# A nanobody against the helix and loop of a DUF6894 domain

An aspartate projects from a helix of the DUF6894 domain-containing protein of Sphingomonas sp. BK235, right beside a patch of hydrophobic side chains. That patch, contributed by the helix, the neighboring strands and an acidic loop, is the site addressed here by a 123-residue nanobody (VHH). None of these binders has been made or assayed, and all structures and binding effects are predictions.

Target sequence: MALRFFHLRGVDEVLDQTGCEVDGLDIVRSTALRAARDVMSGDVREGKLDLRLRIDVETQDGAVIYSLPFARAISLFKNAEAA

Starting nanobody: QVQLQESGGGLVQAGGSLRVSCAASGRTFSSYSFAWFRQAPGKEREFLAAMTNRDRTRYGDSVRGRFTISRDYAKNSVDLQLDGLRPEDTAVYYCAAVFSPYTLGFSFWYSYWGQGTQVTVSS

Computed backbone of the complex, before any changes:
Amino acid sequence: MALRFFHLRGVDEVLDQTGCEVDGLDIVRSTALRAARDVMSGDVREGKLDLRLRIDVETQDGAVIYSLPFARAISLFKNAEAA
Amino acid sequence: QVQLQESGGGLVQAGGSLRVSCAASGRTFSSYSFAWFRQAPGKEREFLAAMTNRDRTRYGDSVRGRFTISRDYAKNSVDLQLDGLRPEDTAVYYCAAVFSPYTLGFSFWYSYWGQGTQVTVSS
């Protein structure tokens, strides 16, 4: 168990001032994924998807131990661009 | 730096309505996004509704169509209208705030919390 902070960063910021006690890197990664998808699901309902954002996971002393770009939190399927 | 106080909880019959209010004190009420959560004994805190300072809203699936979040800029309050109440809506209702333009559905996003107001729905 270690205290970890899940910050939204990029073209905008929402800083986690509380932190979560998490048990290992698997929980860190799954929590960052859910956090990214939480922001995206709200934005998609407004017709918006901003992939310039990421979740940075920090220790209490500010070291970034994991970073999840929004582009890696979802899969995009589209038609191939035709000439 | 905002302080939050919920009010308006109480006992209501199933099918009834109740309005809970969140009074916000401190500077910058208009800059915060607000949300309502609830927690029943032995359960995790559940997201109900959020509203940004630009009137964008988001609702939890279990309450969509029954609950309505609104902002009163004259009173610096964020209200949740609870309609069609059921016994399973019995919980402590919490107001929360964060400086953010997003509608955020996880409790760890929120920096400021009220003490909660009890809503009890009898059958």

Numbering runs sequentially along each chain and follows no antibody scheme. The aspartate is the target's D38. In the starting model it forms a salt bridge with the nanobody's R58, in CDR2, and hydrogen bonds with W109 and the backbone of G105 and F106, in CDR3. Mutations are always in the nanobody, and each design is compared with its parent, the best design up to that point.

## CDR2 and the start of CDR3

The predicted interaction between the target and the R58K/Y102N variant suffers badly. In the parent, R58 pairs with the target's D38 and hydrogen bonds to S41 and the D38 backbone. Y102, in CDR3, lies against the target's L8, D12, V14, V39, D43 and L53, with a hydrogen bond to D12. The variant cannot be placed on the target reliably. Lysine offers fewer hydrogen-bond donors than arginine, and asparagine has less reach than tyrosine, so either could be responsible.

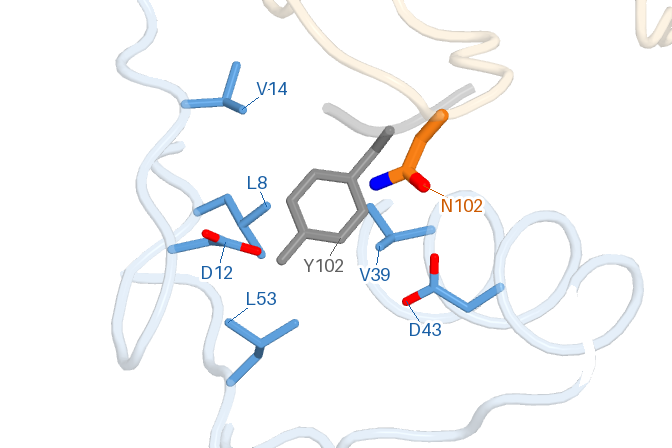
Y102N, with the old side chain in gray, the new one in orange and the target's L8, D12, V14, V39, D43 and L53 in blue. Throughout, dashed lines are the polar contacts of just the one model drawn; a bond that most other predictions lack is treated as absent in the text.

Grafting T57I onto the parent leaves its modelled grip essentially unchanged. This CDR2 threonine only grazes the target's E46, and isoleucine makes no lasting contact. Both are beta-branched, and the hydroxyl appears dispensable. The parent stays.

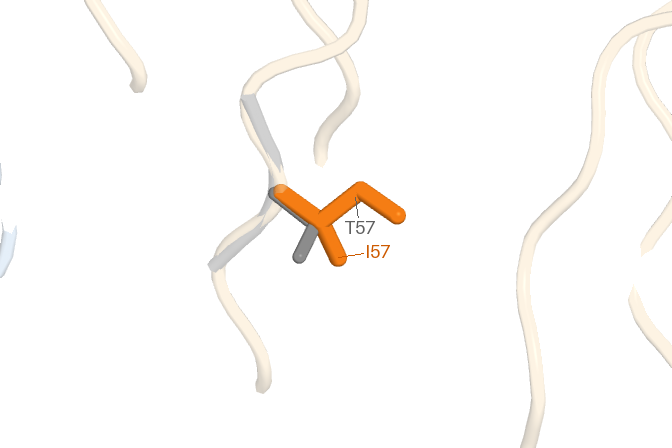
T57I, with no target residue near enough to be drawn.

With S100A, predicted binding holds steady. S100, in CDR3, rests against the target's V14, which alanine merely brushes. Elsewhere, the nanobody's F108 gains contact with the target's D16, and framework R64 no longer sits close to the like-charged R45 of the target. These shifts bring no net benefit, and serine is retained.

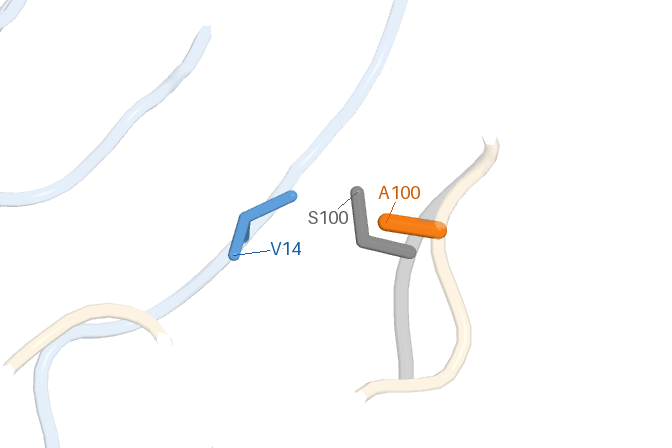
S100A beside the target's V14.

Following R58E/F108M, the target is expected to be bound less well than by the parent. Glutamate gives up the bonds to the target's D38 and S41 and forms a salt bridge with R45 instead. In CDR3, methionine keeps the contacts of F108 with the target's F6 and C20 but loses A35. The new ion pair apparently does not cover the cost, though we cannot divide that cost between the mutations.

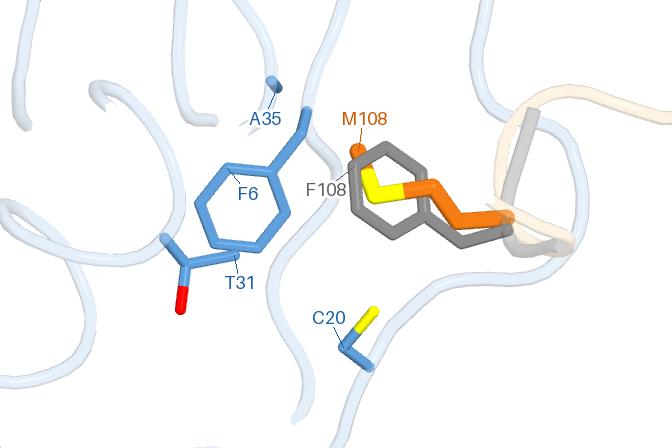
F108M among the target's F6, C20, T31 and A35.

## The helix face and the acidic loop

With L104F/F106M, the nanobody is expected to bind more tightly. L104, in CDR3, only skims the target's V14, D38 and V39, whereas phenylalanine settles against both valines. Methionine at 106 takes over the contacts with R34, A35 and D38 on the target helix and keeps the backbone hydrogen bond to D38. Fuller coverage of the valines is a plausible source of the gain, but the pair does not isolate it. This design becomes the parent.

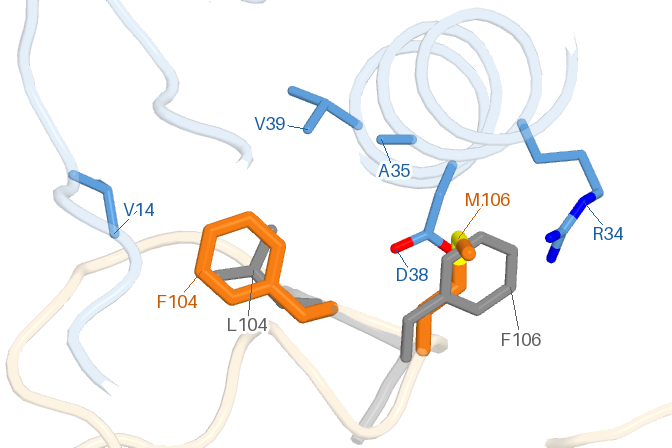
L104F and F106M against the target's V14, R34, A35, D38 and V39.

Introduced into this parent, R58H/S111Y produces a loss in predicted binding. Histidine is shorter than arginine and mostly neutral, and the salt bridge and backbone hydrogen bond to the target's D38 give way to glancing contact with D38 and S41. Tyrosine at 111, in CDR3, leans on the target's Q17, which serine hardly reaches. Losing the ion pair is the likelier cause, although both positions change.

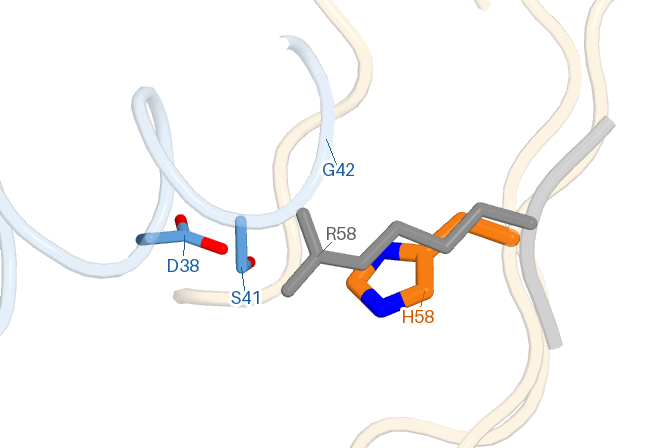
R58H near the target's D38, S41 and G42.

The modelled interaction with the target weakens in the Y102S variant. Serine hydrogen bonds to the target's D43, but the tyrosine's bond to D12 goes, along with its packing against L8, V14 and V39. The backbone bond from the nanobody's M106 to D38 is also lost. Serine is probably too short to engage the loop and the helix at once.

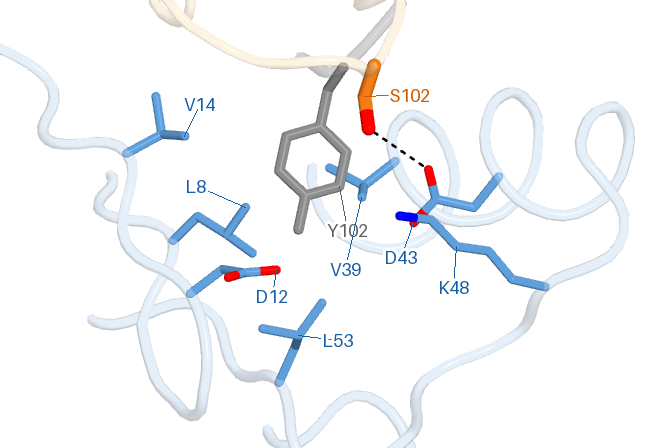
Y102S with the target's L8, D12, V14, V39, D43, K48 and L53.

Grafting Y102W/F104I onto the parent greatly loosens its predicted grip. Tryptophan covers much the same surface as tyrosine, but hydrogen bonds to the target's D43 in place of D12. Isoleucine keeps V14 and lets go of V39.

The rest of CDR3 adjusts too. M106 and W109 lose their hydrogen bonds to the target's D38, F108 trades A35 for T31, and W109 gains D16 and a bond to the F6 backbone. The bulkier indole, the smaller residue at 104, or both may be unseating the loop.

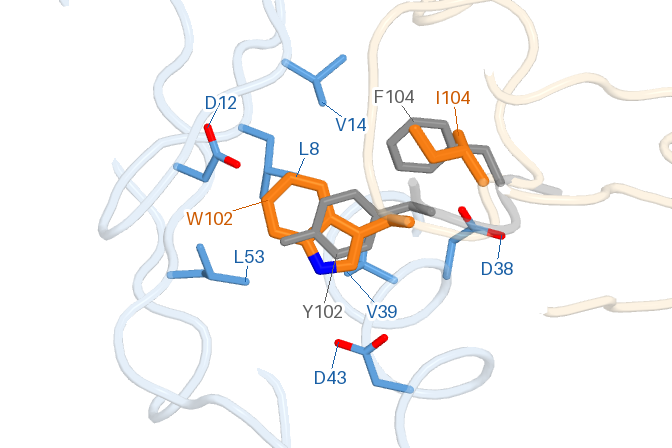
Y102W and F104I amid the target's L8, D12, V14, D38, V39, D43 and L53.

With F108R/S111P, predicted binding deteriorates sharply. The parent's F108 sits among the target's F6, C20 and A35, while S111 just brushes Q17. No trustworthy complex emerges for the variant. Arginine would bring a charge into a nonpolar patch, and proline would constrain the CDR3 backbone, so either could account for the loss.

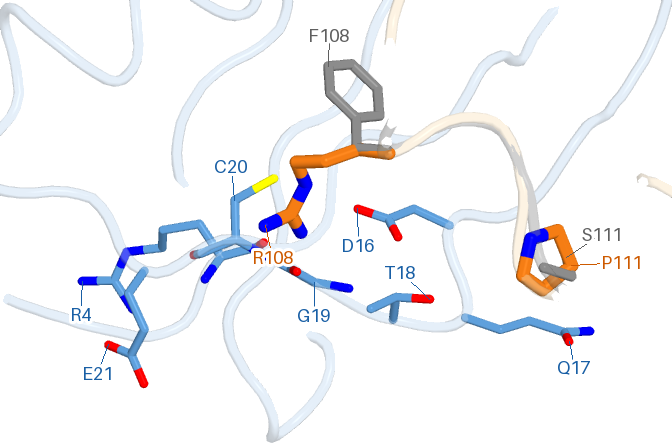
F108R and S111P laid onto the parent's pose, near the target's R4, D16, Q17, T18 and C20.

Following Y110L, the target is expected to be bound far more weakly. Y110, in CDR3, makes only marginal contact with the target's T18, yet the leucine variant has no dependable binding mode. The contacts do not explain this. The ring may support the conformation of CDR3 itself.

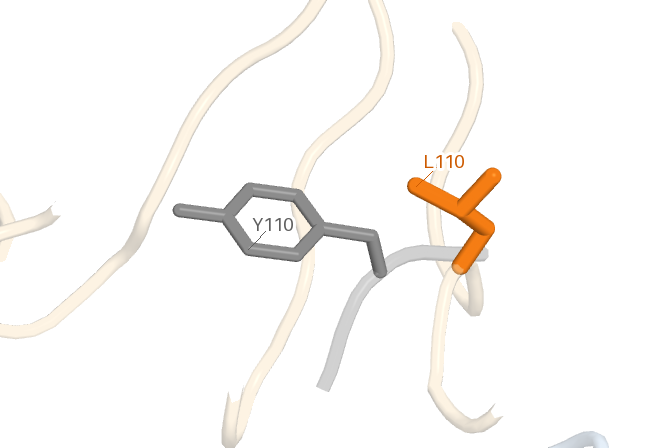
Y110L, with no target residue within drawing range.

With Y102R, the nanobody is expected to bind more tightly. Tyrosine hydrogen bonds to the target's D12 and lies against D43, but arginine forms salt bridges with both while staying against V39. Packing on the target's L8 and V14 is given up, as is the backbone bond from the nanobody's M106 to D38. A long cationic side chain seems to suit the space between these carboxylates better than a ring does. Y102R is carried forward, joining L104F/F106M in the parent.

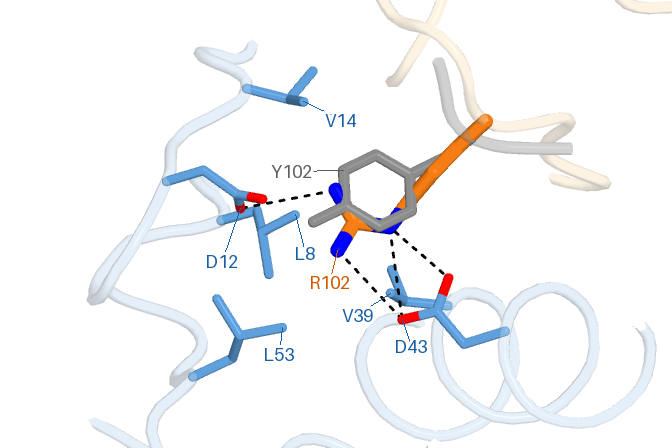
Y102R with the target's L8, D12, V14, V39, D43 and L53.

## Around the CDR3 contact patch

Introduced into the new parent, S100D/S111Y produces a large loss in computed binding. Both side chains gain contact, aspartate with the target's V14 and tyrosine with Q17, while the nanobody's R102 loses its packing against D43. A carboxylate pressed against valine, on a loop that already carries D12 and D16, is probably unfavorable. However, S111Y also appears in the weaker R58H/S111Y design, so it may share the blame.

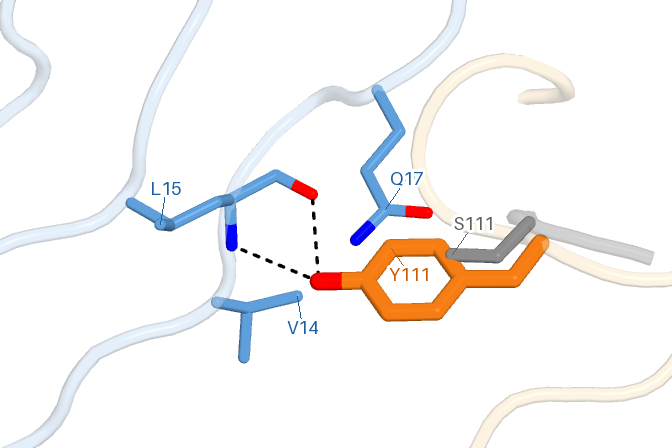
S111Y near the target's V14, L15 and Q17.

The predicted interaction is largely unaffected in the T52F/V98A variant. Neither threonine nor phenylalanine at 52, in CDR2, keeps contact with the target, and alanine at 98, in CDR3, forfeits only a faint touch on the target's V14. Both positions appear peripheral, and the parent stays.

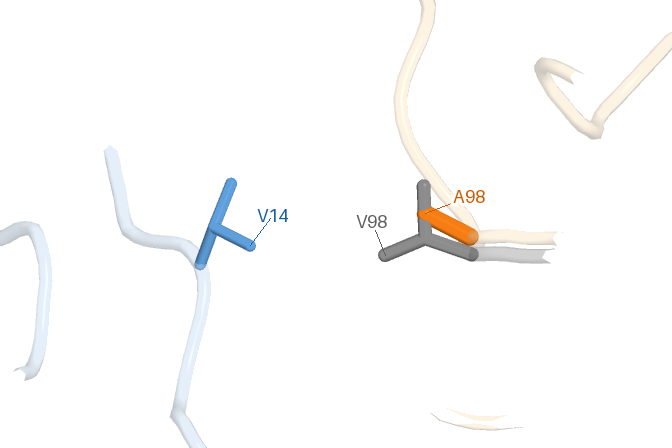
V98A beside the target's V14.

Grafting S107A onto the parent makes no real difference to its modelled grip. Although 107 lies between CDR3 residues that contact the target, neither serine nor alanine engages it consistently. The hydroxyl seems to contribute little, and the mutation is not kept.

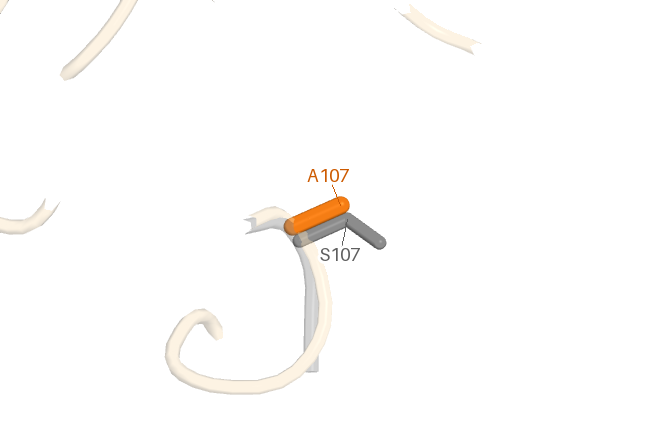
S107A, with no target residue close enough to show.

With W109K, predicted binding falls steeply. In the parent, the indole nestles among the target's L8, V14, A35, V39 and I55 and hydrogen bonds to D38. The lysine variant cannot be docked with any certainty. Lysine could in principle pair with D38, but it probably cannot fill this hydrophobic pocket, and burying its charge would be costly.

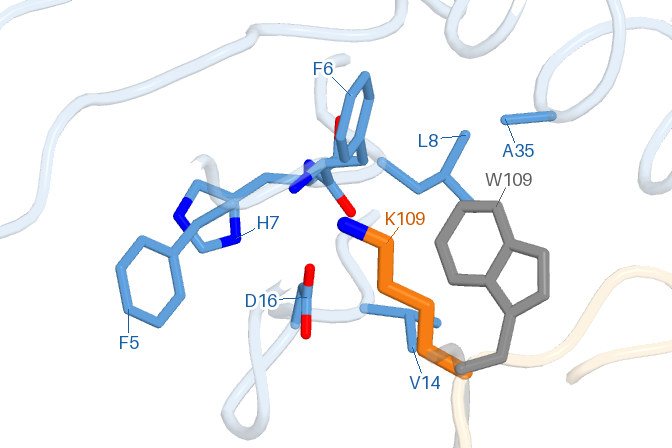
W109K laid onto the parent's pose, among the target's F6, L8, V14, D16 and A35.

Following M106F, the target is expected to be bound better than by the parent. The restored phenylalanine meets the same target residues as methionine: R34, A35 and D38. The nanobody's W109 gains contact with D16 and a hydrogen bond to the F6 backbone, while R58 loses its bond to the D38 backbone, R102 its packing against D43 and F108 its contact with A35.

These exchanges do not clearly explain the gain, though a rigid ring may sit better along the helix. The result suggests that L104F drove the earlier improvement, with the caveat that position 102 has changed since. This design becomes the parent.

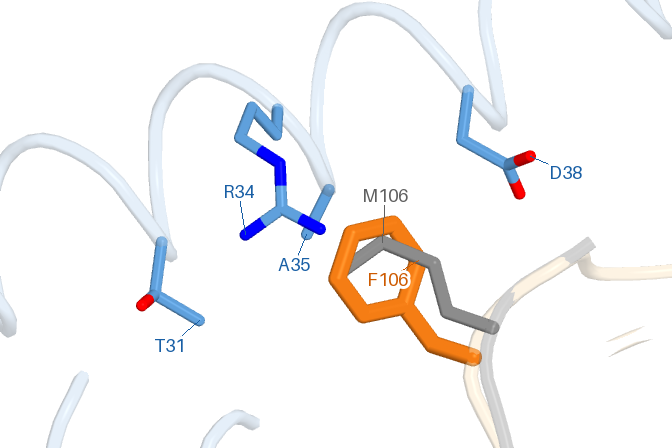
M106F against the target's T31, R34, A35 and D38.

With D55E, the nanobody is expected to bind about as tightly as before. The mutation lengthens a CDR2 side chain while preserving its charge, and neither version holds any contact with the target. The parent is retained.

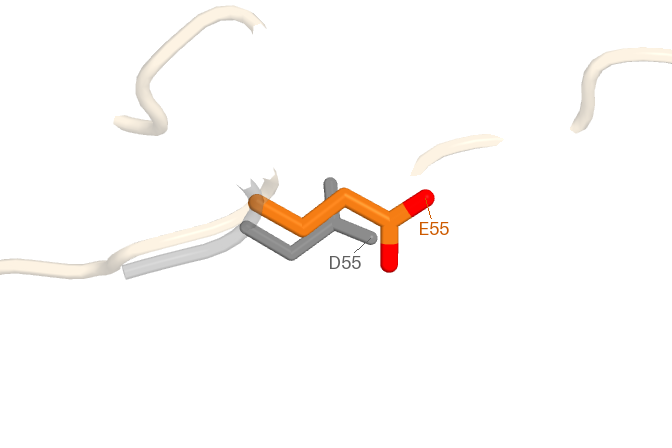
D55E, with no target residue nearby to draw.

## The whole interface

The best design is the one obtained with M106F, which differs from the starting nanobody only by Y102R/L104F. It is predicted to bind far better than the start, and its interface is modelled with confidence.

Final nanobody: QVQLQESGGGLVQAGGSLRVSCAASGRTFSSYSFAWFRQAPGKEREFLAAMTNRDRTRYGDSVRGRFTISRDYAKNSVDLQLDGLRPEDTAVYYCAAVFSPRTFGFSFWYSYWGQGTQVTVSS

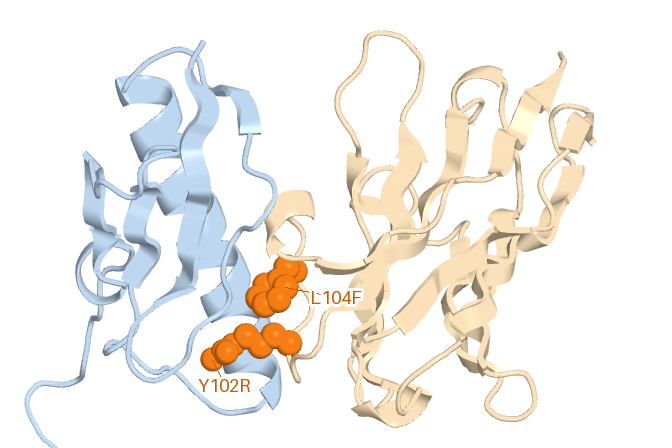
The final complex, with the target in pale blue, the nanobody in pale orange and the side chains that differ from the start as orange spheres.

The predictions favor a hydrophobic CDR3 core bordered by arginines that meet the target's carboxylates. In the core, the nanobody's W109 fills the pocket lined by the target's L8, V14, A35, V39 and I55. F104 covers V14 and V39, F106 lies along R34, A35 and D38, and F108 meets F6, D16 and C20. At the border, R102 bridges the target's D12 and D43, R58 pairs with D38 and R56 with E46, while the G105 backbone hydrogen bonds to D38.

The models argue against lysine at 109, serine at 102 and leucine at 110, even though Y110 scarcely meets the target. On the weaker evidence of paired mutations, they also disfavor replacing R58 or F108, isoleucine at 104, aspartate at 100, and tyrosine or proline at 111. Positions 52, 55, 57, 98 and 107 tolerate the substitutions tried but gain nothing from them. What this target appears to want is aromatic side chains on its nonpolar patch and long, positively charged ones at its acidic edge.